# Reshaping a minibinder against an SRPBCC family protein

The binder covers a largely helical surface of an SRPBCC family protein from an unclassified Cyclobacterium. Aromatic side chains line this surface, with charged residues along its edges.

Target sequence: MYSIEQINYIKAPAATIYKALTTAEGLGQVWTRKLEVKPELGFVNVFDFDEGYLTKMEVTDLQANTLVSWKCVASDQEWVGTGISFELSEEEKATTVLLKHHDWRELTDYYRWCSYNWAMFLFRLKKYTESLN

Starting binder, 73 residues: GSNMTPEEIFEKLKRDLRKKAGRQGAMKEAILLLNQLKINEPEMLQKFFELFDEWLDDPGFTMRAIMAEKAKL

Computed backbone of the complex, before any changes:
């Protein structure tokens, strides 16, 4: 099993970042505008990328201001059964966000392309949350 | 030879990719190029994303482009 790992240092409180990762408003600025998201264990978040490209993520763990975890229940076959976690570690002037997209079965070209999706995701998360002070 | 800064090089690349692939294809081609060149340093990726962010008012465009490319396999 393989893991995409991405790290970013965001100059915003962990609470601000956690809210962005758990609400429709935040994820709508970061990943896609067409979505259905609730901060509830077991809820299946839906992300619509247009043109029939959908991704559905069950919320599997929520630890206030420290951890958000999803499990992919519908998407491309390489994604189904994988998990995504966001670990937040707040420091004096910034929060470290460690993203893991884990349990990939193979190191494919799609795996490598998706690593850039997640890097862009963290770039947008940083830009959005830092704009909120 | 040109004494272009990294930012000037990325701007030229952005223009060239847009001409080749149009606006809708540019991000897809950019990701394939980043992967081919093995560019994964955070500061370089930050600069790259800043240059393309002004084209994309829809955050979903990156993942859509990746999924569309996967569908061709």
């Amino acid at each position: 099993m393989y893991s995409i790992e991405q790290i970013n240092y965001i100059k915003a409180p962990a609470a601000t970042i956690y809210k962005a990762l758990t609400t429709a408003e935040g994820l709508g600025q970061v990943w896609t505008r067409k979505l259905e998201v609730k901060p509830e264990l077991g809820f299946v978040n839906v992300f619509d990328f247009d043109e029939g490209y959908l991704t559905k993520m069950e919320v599997t763990d929520l630890q206030a201001n420290t951890l958000v975890s999803w499990k992919c229940v519908a998407s491309d076959q390489e994604w189904v059964g994988t998990g995504i976690s966001f670990e937040l570690s707040e420091e004096e002037k910034a929060t470290t966000v460690l993203l893991k997209h884990h349990d990939w079965r193979e190191l494919t070209d799609y795996y490598r392309w998706c690593s850039y999706n997640w890097a862009m995701f963290l770039f947008r998360l940083k830009k959005y949350t830092e704009s909120l002070n | 030879g040109s004494n272009m800064t990294p930012e000037e090089i990325f701007e030229k690349l952005k223009r060239d990719l847009r001409k080749k692939a149009g606006r809708q294809g540019a991000m897809k081609e950019a990701i394939l190029l980043l992967n081919q060149l093995k560019i994964n340093e955070p500061e370089m990726l930050q600069k790259f994303f800043e240059l393309f962010d002004e084209w994309l008012d829809d955050p979903g465009f990156t993942m859509r482009a990746i999924m569309a490319e996967k569908a061709k396999l």

All structures and binding effects here come from computation, and none has been tested experimentally.

Initially, the binder's helix 2 lies against target Trp113 and Tyr116, and helix 3 against target Met120 and Phe123. Helix 4 reaches from target Trp31 toward Tyr53 and Tyr110. Each variant is compared with its parent, the best design so far.

## P59E + E69I

Binder Pro59 packs against target Gln29, Trp31, Thr32, Arg33 and Arg124, while binder Glu69 touches target Trp113. The predicted result of P59E + E69I is a large loss of binding.

Glu59 forms a salt bridge with target Arg33, and Ile69 still meets Trp113. However, the pose shifts and binder Ile31 and Leu32 lose aromatic contacts, which may outweigh the new charge pair.

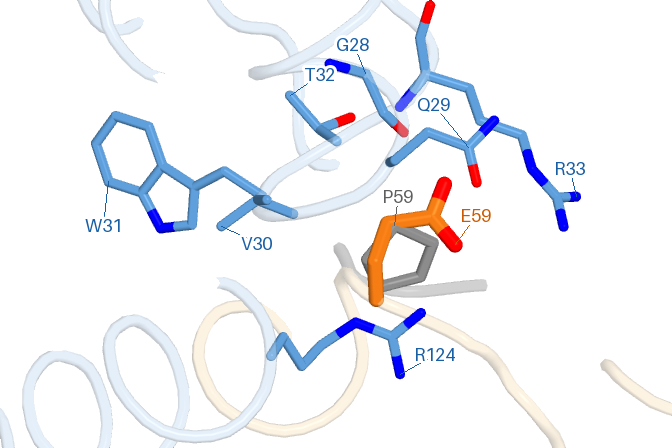
P59E near target Trp31, Arg33 and Arg124, with the old side chain gray, the new one orange and target residues blue. These views use one predicted model apiece and draw its polar contacts as dashes; some don't hold up in repeat predictions, and the text doesn't count them.

## M67E + K70E

Binder Met67 rests on target Tyr53, and binder Lys70 forms salt bridges with target Asp76 and Glu78. Compared with the parent, M67E + K70E is predicted to bind far more loosely.

No reliable pose emerges. Reversing the charge beside the target's acids probably causes repulsion, though burying Glu67 could also contribute.

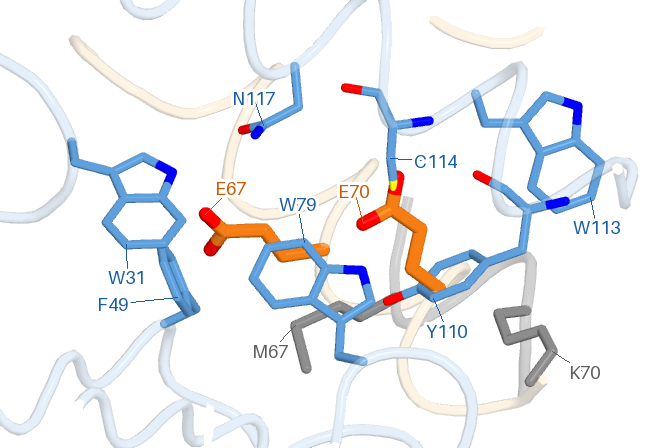
M67E + K70E laid onto the parent's pose, near target Phe49, Trp79 and Tyr110.

## L37Q + D57P + F61E

Binder Leu37 and Phe61 have no consistent target contact, while Asp57 makes a backbone hydrogen bond to target Arg33. Introducing L37Q + D57P + F61E raises predicted affinity, and this variant becomes the parent.

Pro57 makes its backbone bond to target Arg124 instead, and binder Gln46 gains hydrogen bonds to target Asn8 and Ala119. Proline may stiffen the loop, while polar Gln37 and Glu61 may suit positions away from the target. Their contributions cannot be separated.

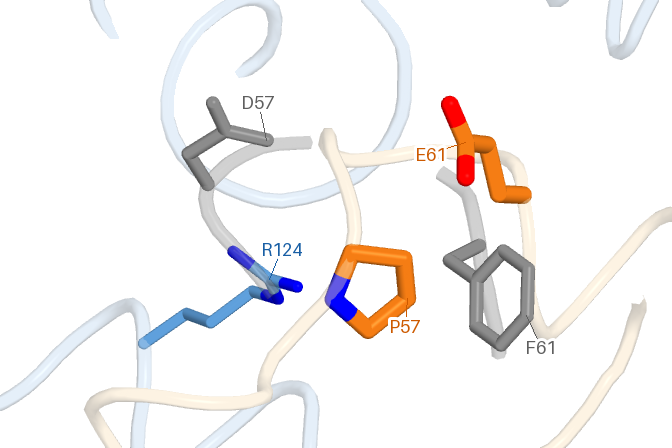
D57P and F61E with target Arg124, the old binder laid onto the new pose.

## I39V + F49L + P59L + A71R

Binder Ile39 makes a backbone bond to target Tyr116, and binder Phe49 packs on target Ala119, Met120 and Phe123. The binder's Pro59 meets target Trp31, and its Ala71 grazes target Tyr53. With I39V + F49L + P59L + A71R, binding is expected to fall sharply.

The complex cannot be modeled with confidence. Removing both an aromatic ring and a rigid proline plausibly disturbs the fit.

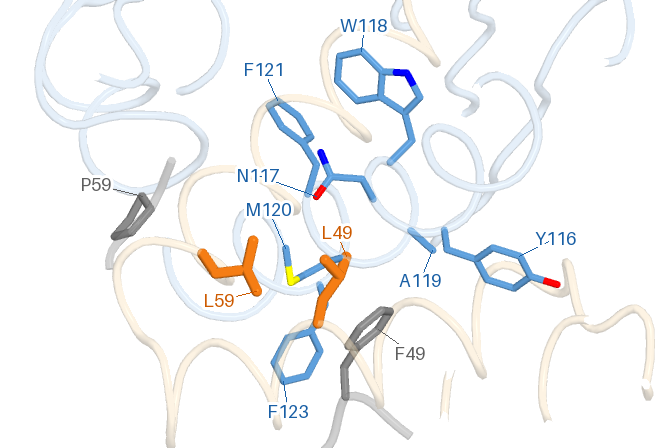
F49L and P59L laid onto the parent's pose, with target Ala119, Met120 and Phe123.

## Q46H + R64Q + A71V

Binder Gln46 hydrogen-bonds to target Asn8 and Ala119. Binder Arg64 bonds to the backbone of target Phe49 and pairs with target Glu51, while binder Ala71 just reaches target Tyr53. The computed verdict on Q46H + R64Q + A71V is a loss.

His46 bonds to the backbone of target Ile7, and Val71 adds little. Gln64 retains only its packing on Tyr53, so the missing salt bridge and backbone bond are likely costs.

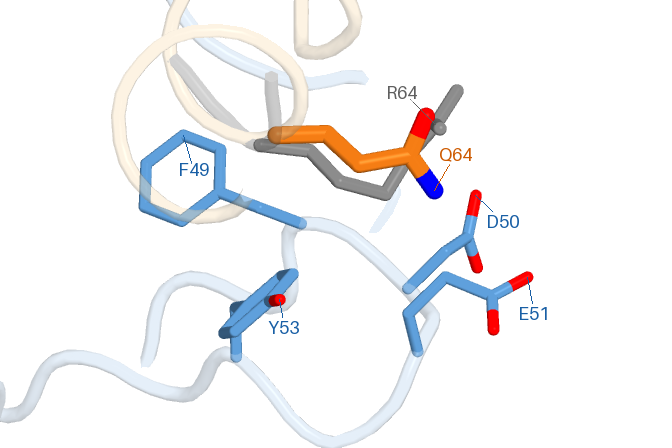
R64Q beside target Phe49, Asp50, Glu51 and Tyr53.

## K20M + P42D + G60K + R64D

Binder Lys20 has no regular partner, and Pro42 touches target Ile7. Binder Gly60 shares a backbone hydrogen bond with target Trp31, and Arg64 pairs with target Glu51. Against the parent, K20M + P42D + G60K + R64D gives much looser predicted binding.

There is no dependable pose. Lysine may crowd the close backbone approach that glycine allows, and Asp64 would bring negative charge to an acidic patch.

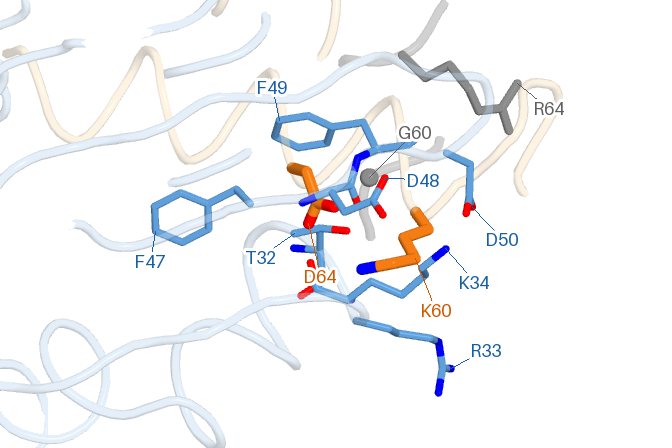
G60K and R64D laid onto the parent's pose, near target Arg33, Phe49 and Asp50.

## F49I + M63W + I66V + K70R

Binder Phe49 sits against target Met120 and Phe123, and Met63 against target Phe49 and Trp79. Binder Ile66 touches target Trp113, Cys114 and Asn117, while Lys70 pairs with target Asp76 and Glu78. Introducing F49I + M63W + I66V + K70R greatly lowers predicted affinity.

Ile49 keeps the old partners, Arg70 keeps the salt bridges, and Trp63 also reaches target Trp31, Asn117 and Trp118. Yet Val66 leaves Cys114 and Asn117, and helix 2 loses contacts. Extra bulk in one place may unseat the binder elsewhere.

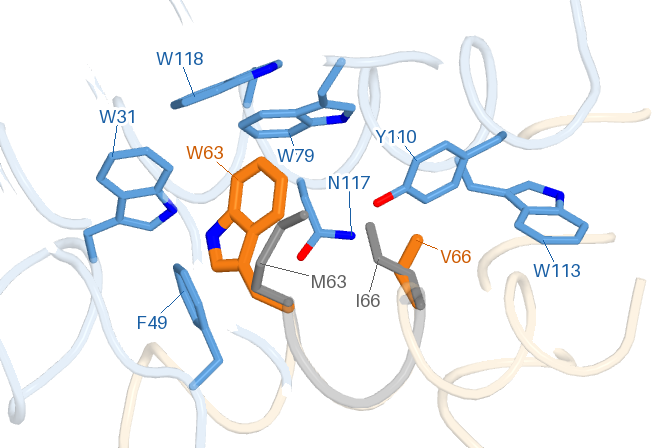
M63W and I66V among target Trp31, Phe49, Trp79 and Trp113.

## L34E + N35M + L56F

Binder Leu34 and Asn35 both contact target Tyr116, and binder Leu56 packs on target Met120 and Phe123. Binding of L34E + N35M + L56F is expected to drop far below the parent's.

Glu34 and Met35 have no lasting target contacts, and Phe56 trades the packing for a backbone bond to target Arg124. Binder Ile31 also leaves Tyr116, suggesting that helix 2 loses its hold.

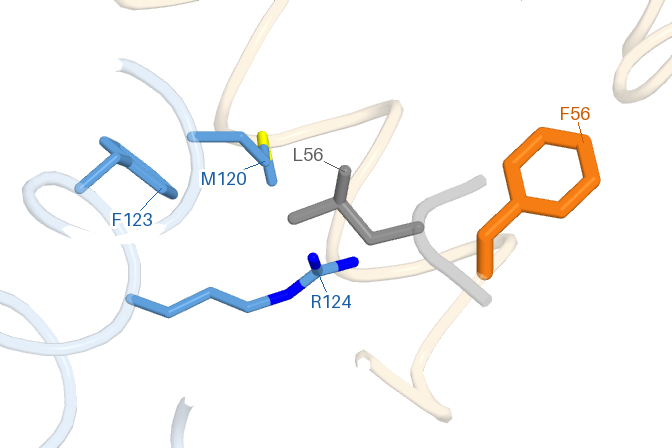
L56F near target Met120, Phe123 and Arg124.

## I39G + N40T + F52Y + L56D

Binder Ile39 and Asn40 contact target Tyr116, binder Phe52 has no stable partner, and Leu56 lies on target Met120 and Phe123. The prediction for I39G + N40T + F52Y + L56D is a gain, making it the new parent.

Gly39 and Thr40 release the target, but binder Gln24 now meets target Trp113 and binder Met27 meets Tyr116. Tyr52 packs on Met120, and Asp56 makes a backbone bond to target Arg124. Phe56 makes that bond too, so a broader resettling of the helices is a likelier explanation.

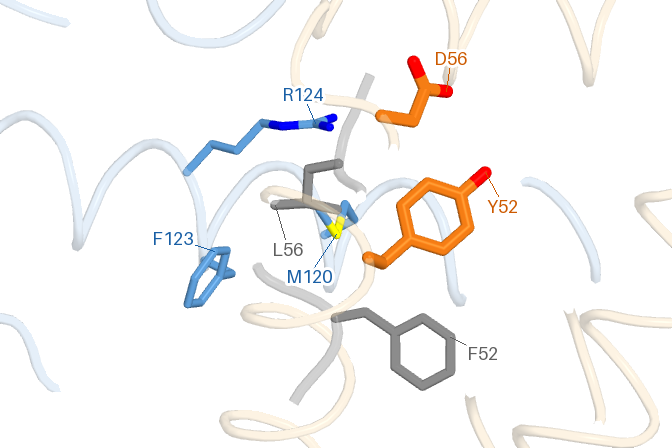
F52Y and L56D near target Met120, Phe123 and Arg124.

## E41D + F49Y

Binder Glu41 has no persistent target contact, whereas binder Phe49 packs on target Ala119, Met120 and Phe123. Relative to the parent, E41D + F49Y produces far weaker modeled binding.

Asp41 stays clear and Tyr49 keeps the same partners, but binder Gln24 and Met27 lose their recently gained contacts. The added hydroxyl may fit this nonpolar patch poorly, although aspartate could also destabilize helix 3.

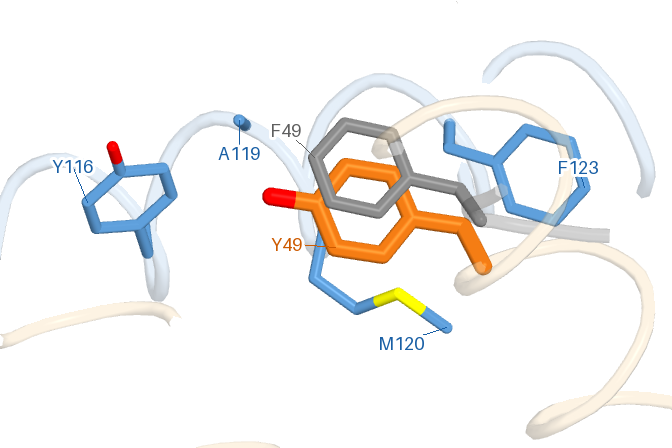
F49Y against target Tyr116, Ala119, Met120 and Phe123.

## R64G + E69H

Binder Arg64 lies across target Phe49, Asp50 and Tyr53 and pairs with Glu51, while binder Glu69 touches target Trp113. Introducing R64G + E69H sharply reduces predicted affinity.

The pose is unresolved. Glycine removes arginine's packing and charge and tends to weaken helices, which could explain the result without ruling out His69.

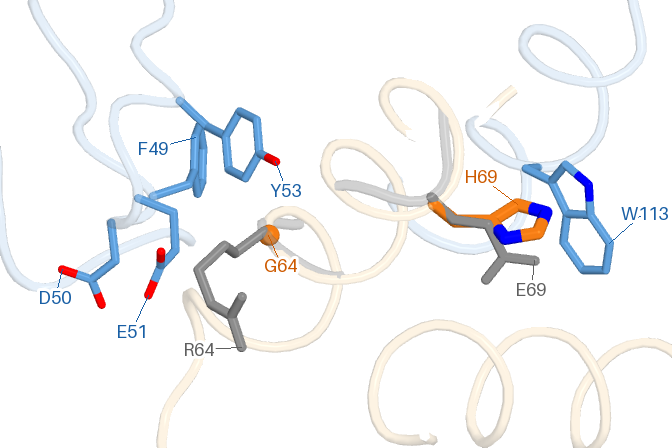
R64G and E69H with target Glu51, Tyr53 and Trp113.

## Q24R + D56Q

Binder Gln24 packs on target Trp113, and Asp56 makes its backbone bond to target Arg124. For Q24R + D56Q, binding is expected to decrease greatly.

Arg24 finds no regular partner, while Gln56 preserves the bond. Losing the Trp113 contact may matter, as may removing a negative charge near Arg124.

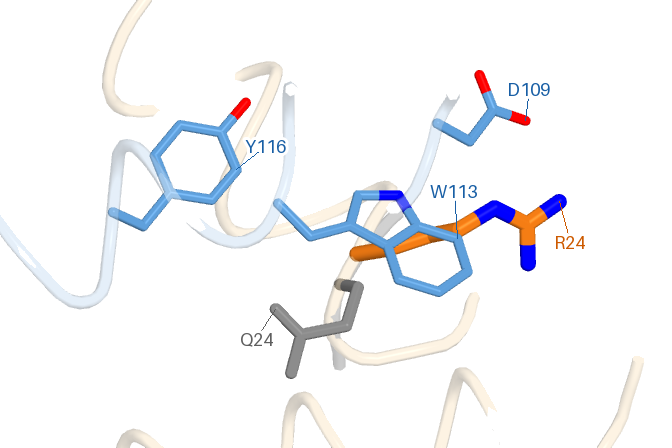
Q24R near target Asp109, Trp113 and Tyr116.

## E50Q + I66K

Binder Glu50 touches target Phe123, and binder Ile66 nestles among target Tyr110, Trp113 and Asn117. The computed call for E50Q + I66K is a large loss.

No convincing pose is found. E50Q preserves side-chain size, so the likelier problem is a lysine charge in a largely aromatic pocket.

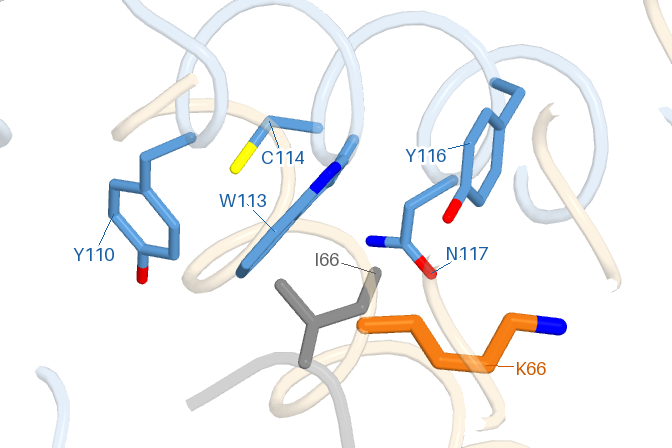
I66K laid onto the parent's pose, among target Tyr110, Trp113 and Asn117.

## K28L + I66L

Binder Lys28 only brushes target Tyr116, while Ile66 packs on target Tyr110, Trp113 and Asn117. Compared with the parent, K28L + I66L produces tighter predicted binding and is carried forward.

Leu28 packs on Tyr116, and Leu66 keeps isoleucine's partners. Binder Gln24 gains a hydrogen bond to Asn117, and binder Met63 reaches target Trp31. Leucine favors helices and suits aromatic neighbors, so either substitution could help.

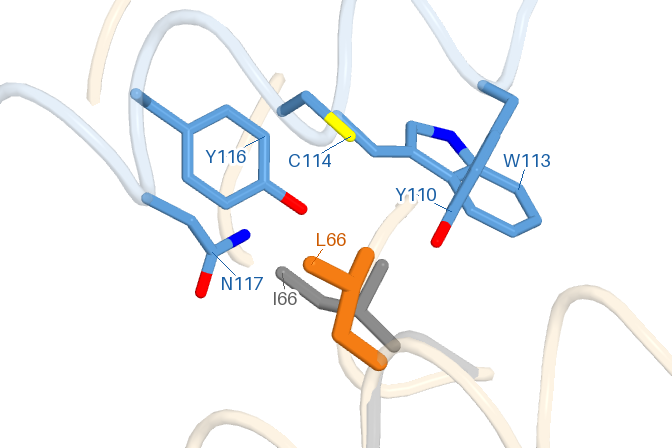
I66L among target Tyr110, Trp113 and Asn117.

## R23Y + Q24D + F49V

Binder Arg23 skims target Tyr116, and Gln24 hydrogen-bonds to target Tyr116 and Asn117. Binder Phe49 covers target Ala119, Met120 and Phe123. Introducing R23Y + Q24D + F49V lowers predicted affinity substantially.

Tyr23 makes no sustained contact, Asp24 ends up near the like charge of target Glu51, and Val49 trades Ala119 for target Arg124. Lost hydrogen bonds, repulsion and a smaller nonpolar anchor may all contribute.

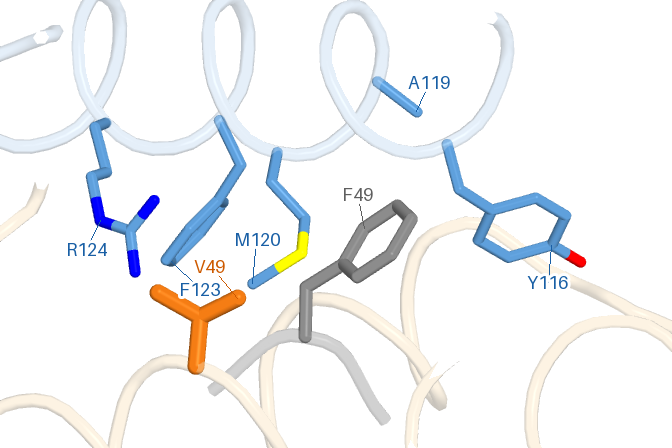
F49V near target Ala119, Met120, Phe123 and Arg124.

## Q24M + L28I + D58W + K70L

Binder Gln24 and Leu28 both engage target Tyr116. Binder Asp58 grazes target Arg124, and Lys70 pairs with target Asp76 and Glu78. With Q24M + L28I + D58W + K70L, binding is expected to weaken greatly.

The binder has no trustworthy placement. Methionine and leucine cannot reproduce the polar side-chain bonds of Gln24 and Lys70, a probable part of the cost.

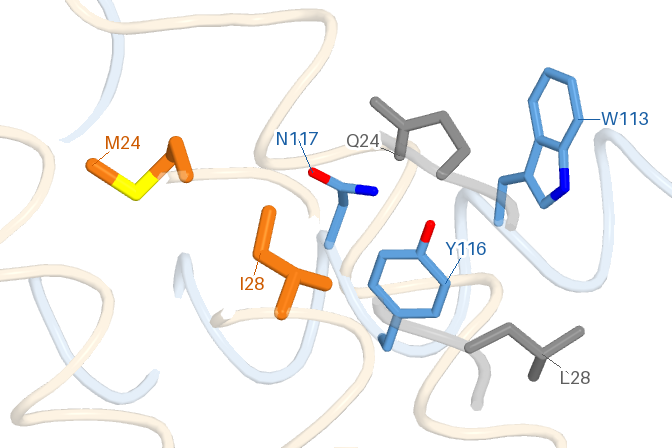
Q24M and L28I laid onto the parent's pose, with target Trp113, Tyr116 and Asn117.

## M27L + Q46E + A68L + E69L

The binder's Met27, Gln46, Ala68 and Glu69 touch the target's Tyr116, Phe123, Tyr53 and Trp113, respectively. The prediction for M27L + Q46E + A68L + E69L is a large loss.

Glu46, Leu68 and Leu69 keep those partners, but Leu27 disengages and binder Gln24 loses its bonds to Tyr116. Helix 2 may depend on methionine's longer, flexible reach.

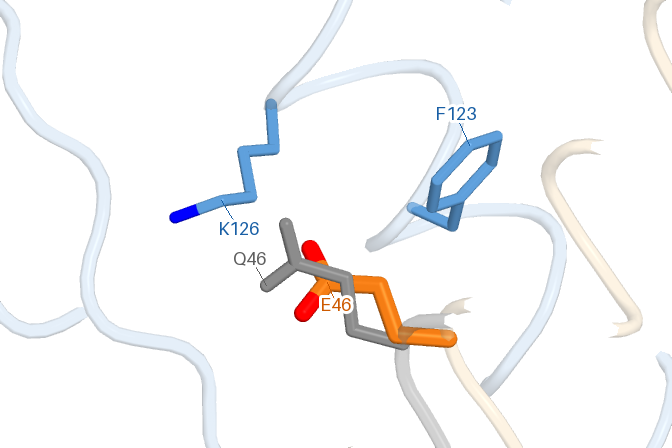
Q46E beside target Phe123 and Lys126.

## Q46E + Y52Q + L66F + A68V

Binder Gln46 touches target Phe123, Tyr52 meets target Met120, and Ala68 meets target Tyr53. Binder Leu66 sits among target Tyr110, Trp113 and Asn117. Against the parent, Q46E + Y52Q + L66F + A68V is predicted to bind much more loosely.

Glu46 and Val68 keep their partners, and Gln52 adds a hydrogen bond to target Tyr116. Phe66, however, retains only Asn117, suggesting that its ring fits poorly. Binder Gln24 again loses its bonds to Tyr116.

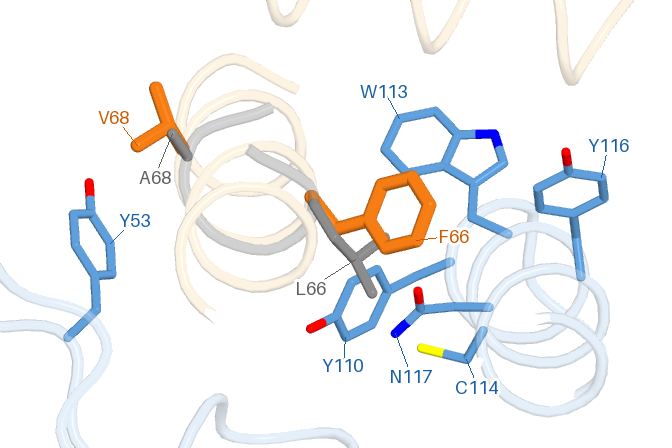
L66F and A68V with target Tyr53, Tyr110, Trp113 and Asn117.

## The resulting design

The best design is the K28L + I66L variant, which also carries L37Q + D57P + F61E and I39G + N40T + F52Y + L56D. Its interface is modeled with confidence, and its predicted binding is far better than the starting binder's.

Final binder: GSNMTPEEIFEKLKRDLRKKAGRQGAMLEAILLLNQQKGTEPEMLQKFFELYDEWDPDPGETMRALMAEKAKL

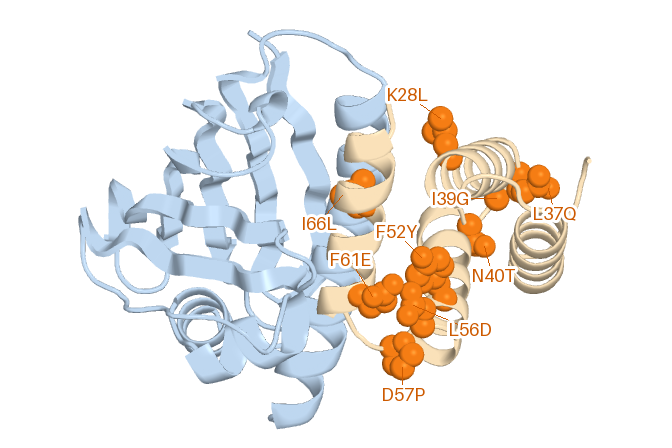
The final complex, with the target pale blue, the binder pale orange and side chains that differ from the start as orange spheres.

## What this target wants

Every variant combines substitutions, so preferences at single positions remain inferences.

The predictions favor well-fitted nonpolar side chains against the target's aromatics. Binder Met27, Leu28 and Ile31 cover target Tyr116, and binder Leu66 fits between target Tyr110 and Trp113. Binder Phe49 and Tyr52 cover the patch around target Met120, while binder Met63 meets target Trp31, Phe49 and Trp79.

They also favor matched polar groups: binder Gln24 with target Tyr116 and Asn117, binder Arg64 with target Glu51, binder Lys70 with target Asp76 and Glu78, and binder Asp53 with target Arg124 and Lys127. Compact binder Pro59 and Gly60 appear to suit the close approach to target Trp31.

The models argue against acids at binder positions 24, 64 and 70, a charge or ring at 66, extra bulk at 60 or 63, and replacing binder Phe49. A new local contact seems to be worth little when helix 2 loses its hold on target Trp113 and Tyr116.